# Tuning an antibody to the strands and loops of a BrnT toxin

The surface this antibody covers is built mostly from β-strands and loops, with exposed aromatic rings lying among charged side chains. It belongs to a BrnT family toxin from unclassified Candidatus Melainabacteria, and the sequence may be just one domain of that protein. Nothing here was tested at the bench: the structures and all effects on binding are a model's predictions.

Target sequence: MFYHEFEWDDGNEPKVSIRASLEEVESAFYDRKKKTLRTYFNRYEMYARTGSGRYLFVVYQRKAGGIIRVISVRNMTRNNKRYYRRK

Starting antibody Fv: VH: EVQLVESGAEVKKPGSSVKVSCMASGGTYRSLGASWVRQAPGQGLEWMGGIILPLGTANYAQKFQGRVTITADASTSTVYMELSSLRSEDTAVYYCARLFADDSDDPDGEVTLVWGQGTTVTVSS VL: QSALTQPASLSGSPGQSITISCSGSSSDVDKDSSFSWYQQHPGKAPKLIIYDVNKRPSGVSDRLSGSKSGTTASLTISGLQAEDEADYYCSSGLEGFTEVFGGGTKLTVL

Co-folded model of the target and the binder:
Amino acid sequence: MFYHEFEWDDGNEPKVSIRASLEEVESAFYDRKKKTLRTYFNRYEMYARTGSGRYLFVVYQRKAGGIIRVISVRNMTRNNKRYYRRK
Amino acid sequence: EVQLVESGAEVKKPGSSVKVSCMASGGTYRSLGASWVRQAPGQGLEWMGGIILPLGTANYAQKFQGRVTITADASTSTVYMELSSLRSEDTAVYYCARLFADDSDDPDGEVTLVWGQGTTVTVSS
Amino acid sequence: QSALTQPASLSGSPGQSITISCSGSSSDVDKDSSFSWYQQHPGKAPKLIIYDVNKRPSGVSDRLSGSKSGTTASLTISGLQAEDEADYYCSSGLEGFTEVFGGGTKLTVL
């Protein structure tokens, strides 16, 4: 089993926590049906469901050691959900 | 090793359109996205737009919104940029820049950014 | 404003170190922004020299280094050589595979 490590600080926690609890956001990374697009060198856009079943769009960076720094979170749009559900 | 080839130079009249292609070849790769960047004579680099290839979604710089269209054909590994309503100010070299990942499932795998050679578009009467 | 601001030109002598700055506004660039640097010689396509703020692609000299403080990125070239005479552009990658470029810096080696 692989475990994710997250980086939270005053730069990202306030803006993310408005949309979802940090625990809920972290749970989305364990969605086995998630889709992840690498959109820059260390930047990723993830389409995933949380443990509670919410559909989230998550922008994040991968830091040294595979540490995840979440940049932003929002609910999936209808088009995002269509992509998430392909195949 | 991935190489990019852009379509040849074009001479266009004001008011017309141009469509530049950018084909990838060589090696085994997974295409992540592509950007189009132009450079007028003696000027800097100007980002025009980009496309997220797995999604097929393109985003454009506000300056070009409504005049530029970026599309892709996965079967030929080619990305296109079409610019309409050409003016003399559109005279420039048009570069494609494409981001590739190796053909592994490793999300931390290496990525490579490759630039095309540039396509000169001249707009004159 | 969405622009990245660079000095228009800089010069240095062979063997010296020089630093090119790239300052962004808070509207498009934040402290988590990932900066890239490109080198362009006359008549050539741009070449990526720095990505993710401070990483060098394979084949790029270790004389070139990148750093960031807040929303300002810096490119430092140590041991200046004639071949370093070129135009240098910073850029920042944004959401949705979007990007902004700085205005460029012409580096002259005297």

Numbering runs sequentially along each chain. Antibody residues are marked VH or VL, and unmarked residues belong to the target. Each variant is made from, and compared with, the working design, meaning the best so far.

## 1. VL L94W

VL Leu94, in CDR-L3, only grazes Arg43. What does a much larger tryptophan do here?

The change is predicted to be neutral, and the starting design stays. VL Trp94 finds no steady contact, while elsewhere VL Lys31 gains a salt bridge to Asp9 and contacts with Gln61 and Tyr40 lapse. The extra bulk seems to have little to rest against.

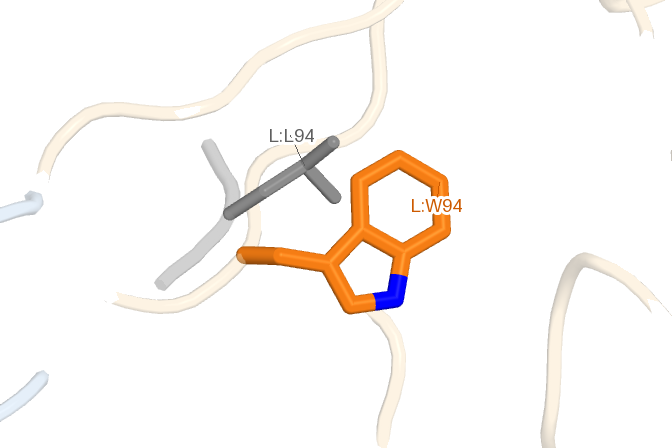
VL L94W, with no target residue close enough to draw; in the close-ups the old side chain is gray, the new one orange and target residues blue. In every panel, a dashed line is a polar contact in that particular model; the text counts only contacts that most of the models share.

## 2. VL S34D/Y51P/G93Y

VL Ser34 in CDR-L1 lies against Tyr40, framework VL Tyr51 rests on Phe41, and VL Gly93 in CDR-L3 brushes Tyr40 and Arg43. How does the antibody fare with an acid, a proline and a ring in their places?

It ranks better, and all three changes enter the working design. VL Asp34 forms a salt bridge with Arg43 and a hydrogen bond with Gln61, VL Pro51 still meets Phe41, and VL Tyr93 packs against Tyr40. Both the charge pairing and the added aromatic surface could help, but their shares cannot be separated.

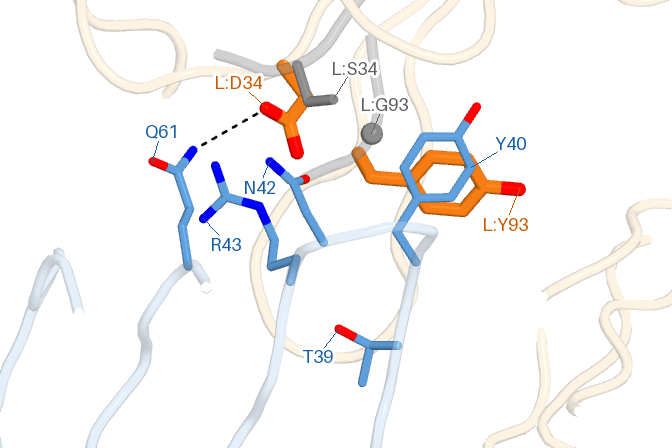
VL S34D and G93Y beside Thr39, Tyr40, Asn42, Arg43 and Gln61.

## 3. VH I52N

VH Ile52, in CDR-H2, sits in loose contact with Leu37, Thr39 and Glu45. Is a polar amide suited to this mixed setting?

The prediction is deleterious. VH Asn52 only skims Leu37, Glu45 and Tyr47. VL Phe97 gains contact with Tyr40, but VH Leu113 leaves Phe41 and VL Ser36 loses its hydrogen bond to Tyr40. The isoleucine may help hold the surrounding loops in place.

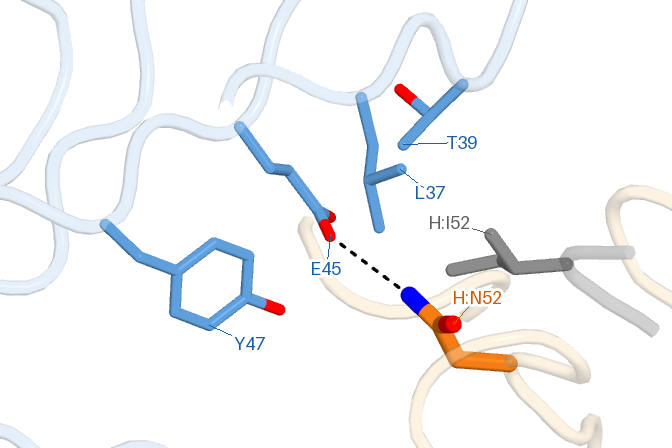
VH I52N with Leu37, Thr39, Glu45 and Tyr47.

## 4. VH T28K/V111P

VH Thr28 in CDR-H1 has no steady partner, whereas VH Val111 in CDR-H3 packs against Arg38 and Phe41. What follows from a lysine at the first and a proline at the second?

This variant ranks worse. VH Lys28 also lacks a partner and VH Pro111 keeps both contacts, but VH Asp108 stops packing against Arg62. Proline might strain the loop, or the added positive charge might suit this basic target poorly.

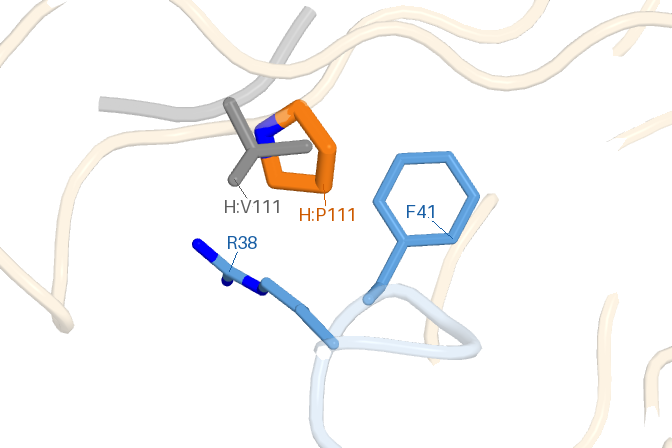
VH V111P next to Arg38 and Phe41.

## 5. VH L99Q/VL Y93F

VH Leu99 in CDR-H3 contacts Tyr40 and Phe41, and VL Tyr93 also leans on Tyr40. What happens when the leucine turns polar and the tyrosine sheds its hydroxyl?

The pair is predicted to be strongly deleterious, and the antibody can no longer be placed on the target with confidence. No new contacts can be read. An amide is plausibly a poor match for two aromatic rings, though the missing hydroxyl could matter too.

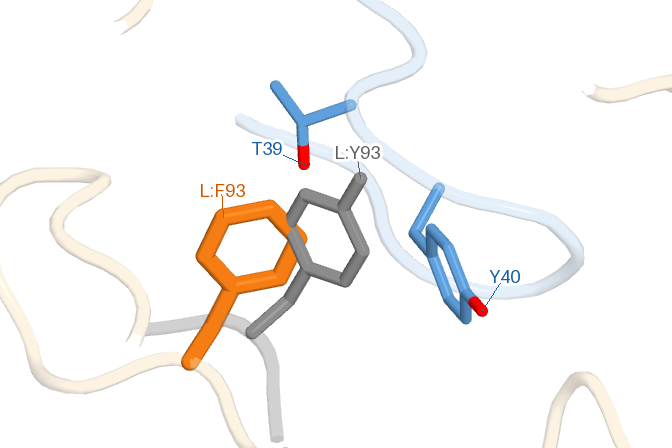
VL Y93F near Thr39 and Tyr40, with the variant laid onto the earlier design's pose.

## 6. VH L99V/VL Y93T

The same two residues, both touching Tyr40, now become smaller and β-branched. Do valine and threonine serve in their place?

They rank far worse, again leaving the binding geometry uncertain. Shortening both side chains probably removes too much of the surface that meets Tyr40 and Phe41.

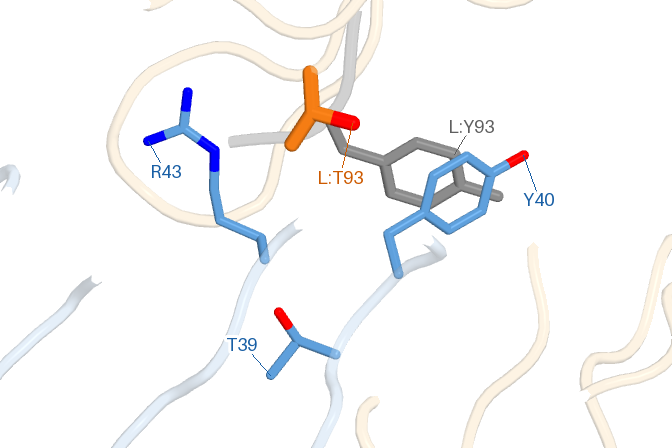
VL Y93T with Thr39, Tyr40 and Arg43.

## 7. VL G96S

VL Gly96, in CDR-L3, hydrogen-bonds to Glu45 through its backbone. What comes of giving it a small side chain?

The serine is predicted to be beneficial and joins the working design. It keeps the backbone bond and adds a side-chain hydrogen bond to Glu45, although VH Asp108 loses its packing on Arg62. A short hydroxyl appears well placed to give the carboxylate a second donor.

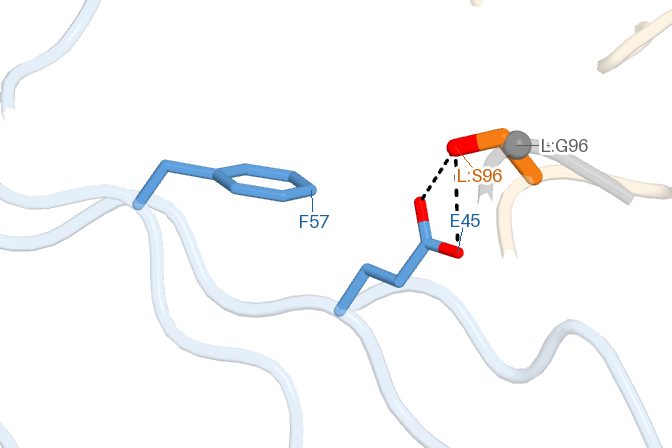
VL G96S beside Glu45 and Phe57.

## 8. VH L113D/VL S96N

VH Leu113 in CDR-H3 touches Phe41, and VL Ser96 holds Glu45 with two hydrogen bonds. How do aspartate and asparagine compare?

The variant ranks far worse. VH Asp113 still meets Phe41, putting a charge against a nonpolar ring, and VL Asn96 has no steady contact. Neighboring VL Glu95 trades Arg74 for Lys15 and Ile71, suggesting that CDR-L3 shifts. Either change could be responsible.

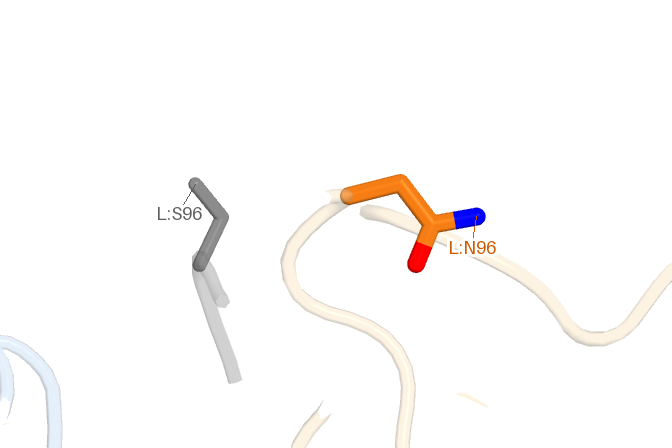
VL S96N, with the old binder laid onto the new pose and no target residue close enough to draw.

## 9. VH P107E/VL S33N

VH Pro107 in CDR-H3 makes backbone hydrogen bonds to Arg38 and Tyr44 and packs against Arg62, while VL Ser33 in CDR-L1 just reaches Arg43. What do an acid and an amide bring to these spots?

Together they are predicted to be deleterious, and the antibody docks differently. VH Glu107 merely skirts the stretch from Lys34 to Leu37, and VL Asn33 grazes Gln61. Losing the backbone bonds may contribute, though the altered pose makes blame hard to assign.

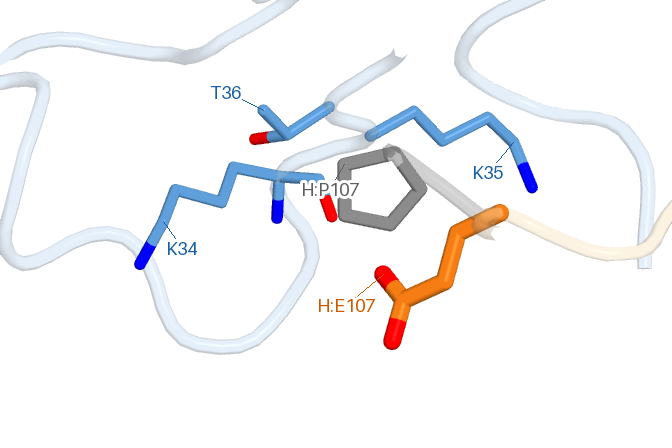
VH P107E near Lys34, Lys35 and Thr36, with the old binder laid onto the new pose.

## 10. VL D52N

VL Asp52, in CDR-L2, makes only glancing contact with Asn42. Does it matter if the charge goes and the shape stays?

It does: the variant ranks worse. VL Asn52 touches Asn42 just as lightly, so the contacts offer no explanation. Longer-range attraction to nearby basic residues is one possibility.

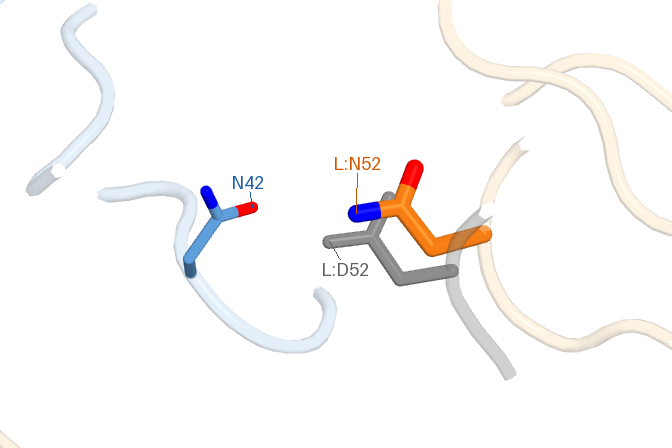
VL D52N beside Asn42.

## 11. VL K31D/Y93H

In the working design, VL Lys31 in CDR-L1 pairs with Asp10 and lies against Gly11. VL Tyr93 hydrogen-bonds to the backbone and side chain of Thr39 and packs against Thr39, Tyr40 and Arg43. What results from a reversed charge and a smaller ring?

The predicted effect is deleterious. VL Asp31 has no steady partner, VL His93 keeps only Tyr40, and VL Asp32 and VL Asp34 both lose hydrogen bonds to Gln61. Asp10 probably repels the new acid, and histidine seems too short to bond with Thr39.

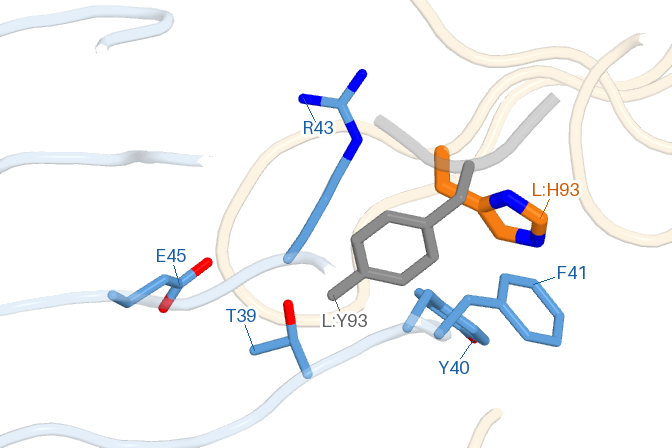
VL Y93H among Thr39, Tyr40, Phe41, Arg43 and Glu45.

## 12. VH L99V/VL Y93R/F97H

VH Leu99 covers Tyr40 and Phe41, VL Tyr93 spans Thr39, Tyr40 and Arg43, and VL Phe97 rests on Thr39. How does a set of valine, arginine and histidine perform?

It ranks worse. VH Val99 hardly reaches Tyr40, and VL Arg93 retains Tyr40 alone. VL His97 packs against and hydrogen-bonds to Glu45, but VL Ser96 loses both its bonds there, and VH Pro54 loses a backbone bond to Arg86. One new polar contact apparently cannot repay so many losses.

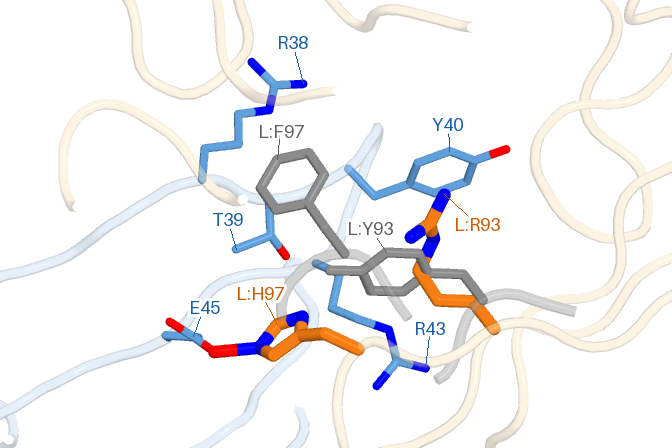
VL Y93R and F97H with Arg38, Thr39, Tyr40, Arg43 and Glu45.

## 13. VH V111P/VL Y93I/L94Y

VH Val111 meets Arg38 and Phe41, VL Tyr93 bonds to Thr39, and VL Leu94 sits at the fringe of Arg43. What if the tyrosine moves one place along, leaving isoleucine behind, while proline enters CDR-H3?

The combination is predicted to be deleterious. VL Ile93 packs against Tyr40 and makes a backbone bond to Arg43 but lets go of Thr39, and VL Tyr94 only brushes Arg43. VH Pro111 keeps its contacts and VH Ile52 gains Thr39, yet VH Pro107 loses Arg38, Tyr44 and Arg62. Both variants with VH Pro111 disturb this part of CDR-H3, hinting at an effect on loop shape.

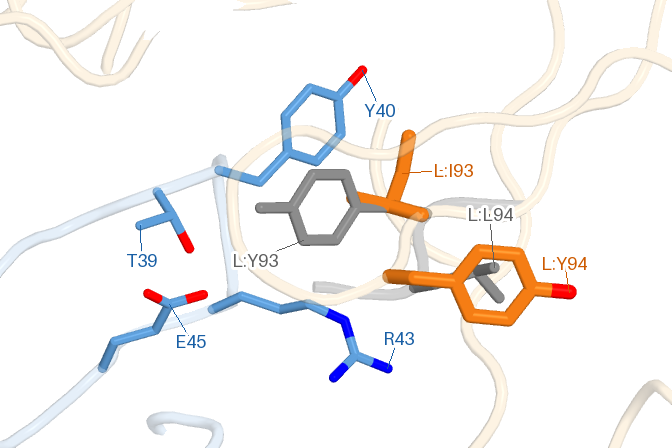
VL Y93I and L94Y near Thr39, Tyr40, Arg43 and Glu45.

## 14. VH P107L/VL K31D/L94E

VH Pro107 engages Arg38, Tyr44 and Arg62, VL Lys31 pairs with Asp10, and VL Leu94 grazes Arg43. Where do a leucine and two acids leave the design?

It ranks far worse. VH Leu107 keeps the backbone bonds and packs against Thr36 and Tyr44, but VL Asp31 again has no partner and VL Glu94 forms no salt bridge with Arg43. The two acids, added to already acidic VL loops, are the likelier culprits.

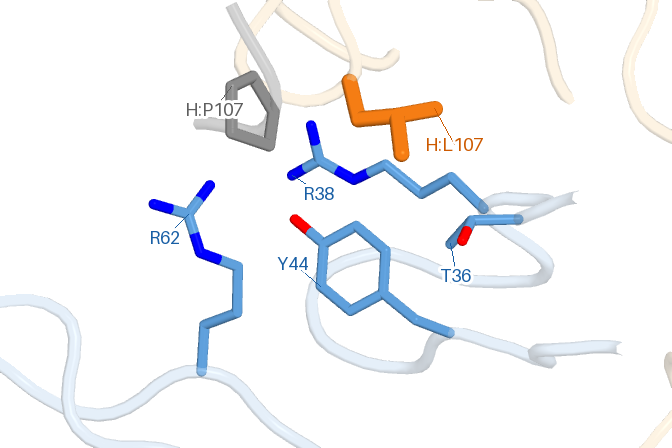
VH P107L with Thr36, Arg38, Tyr44 and Arg62.

## 15. VL S36G

VL Ser36, in CDR-L1, hydrogen-bonds to Tyr40. What is the effect of removing its side chain?

Glycine here is predicted to be deleterious. It makes no steady contact, and VH Pro107 also slips off Arg62. The serine probably helps to position the Tyr40 ring.

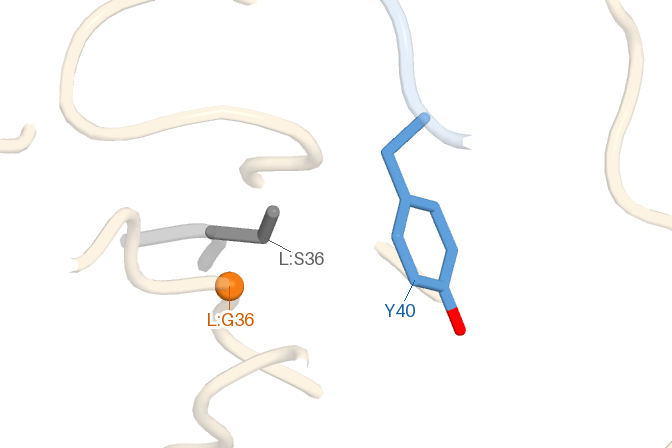
VL S36G next to Tyr40.

## 16. VH P107L/VL P51Y

VH Pro107 bonds to Arg38 and Tyr44 and touches Arg62, while VL Pro51 makes a backbone bond to Tyr40 and rests on Phe41. What happens when the first becomes leucine and the second returns to tyrosine?

This variant ranks better and becomes the working design. VH Leu107 preserves both backbone bonds and packs against Thr36 and Tyr44, and VL Tyr51 lies against Phe41. The gain comes despite VL Asp34 losing Arg43 and Gln61, and VL Asp32 losing Gln61. Added nonpolar packing is a plausible cause, though neither change is tested alone. The result also points to the acids as the trouble in variant 14.

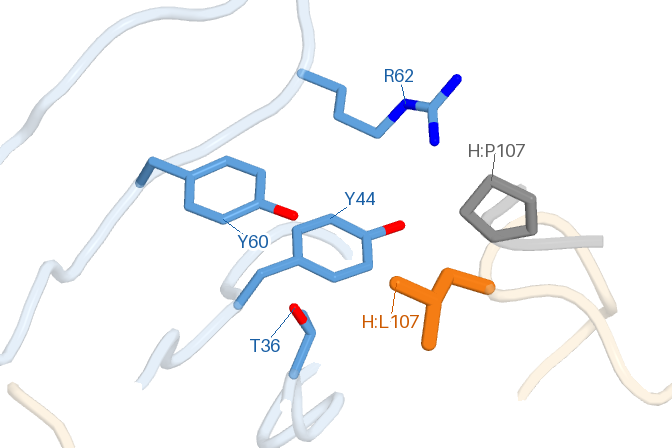
VH P107L among Thr36, Tyr44, Tyr60 and Arg62.

## The final design and what the target asks of it

Variant 16 is the best overall. It carries VH P107L and VL S34D/G93Y/G96S, ranks far better than the start, and has a confidently predicted interface.

Final antibody Fv: VH: EVQLVESGAEVKKPGSSVKVSCMASGGTYRSLGASWVRQAPGQGLEWMGGIILPLGTANYAQKFQGRVTITADASTSTVYMELSSLRSEDTAVYYCARLFADDSDDLDGEVTLVWGQGTTVTVSS VL: QSALTQPASLSGSPGQSITISCSGSSSDVDKDSDFSWYQQHPGKAPKLIIYDVNKRPSGVSDRLSGSKSGTTASLTISGLQAEDEADYYCSSYLESFTEVFGGGTKLTVL

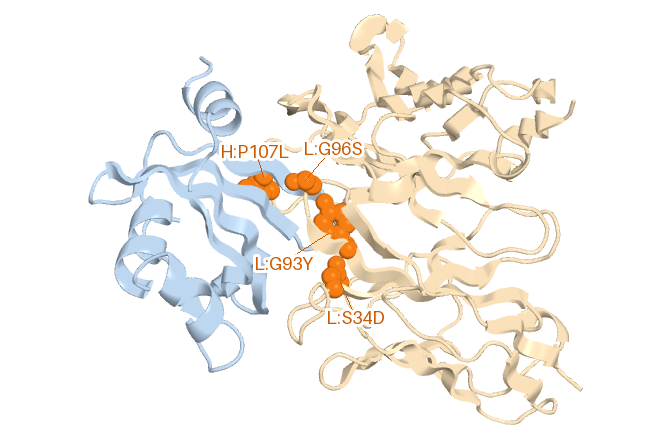
The final complex, with the target pale blue, the binder pale orange and side chains that differ from the start as orange spheres.

The predictions favor nonpolar cover for Tyr40 and Phe41, supplied by VH Leu99, Val111 and Leu113 and by VL Leu48, Tyr51 and Tyr93. Tyrosine suits VL 93 because it both packs and hydrogen-bonds to Thr39. Every variant that replaces it ranks lower, though always with other changes present. Nearby, VH Pro54 and VH Leu55 cover Leu37, and leucine at VH 107 packs against Thr36 and Tyr44 while its backbone bonds to Arg38 and Tyr44.

Around this core, the predictions favor well-matched polar groups. A small hydroxyl at VL 96 serves Glu45, and lysine at VL 31 serves Asp10. Acids at VL 30, 32 and 95 and VH 108 meet Lys15, Arg69, Arg74 and Arg62. VL Ser36, VL Asp52 and VH Ile52 look worth keeping despite their sparse contacts, since replacing each alone ranks worse.

With the caution that these changes come in combinations, the predictions argue against polar or shorter residues at VH 99, a charge at VH 113, proline at VH 111 and an acid at VL 31. Extra bulk at VL 94 brings no predicted gain.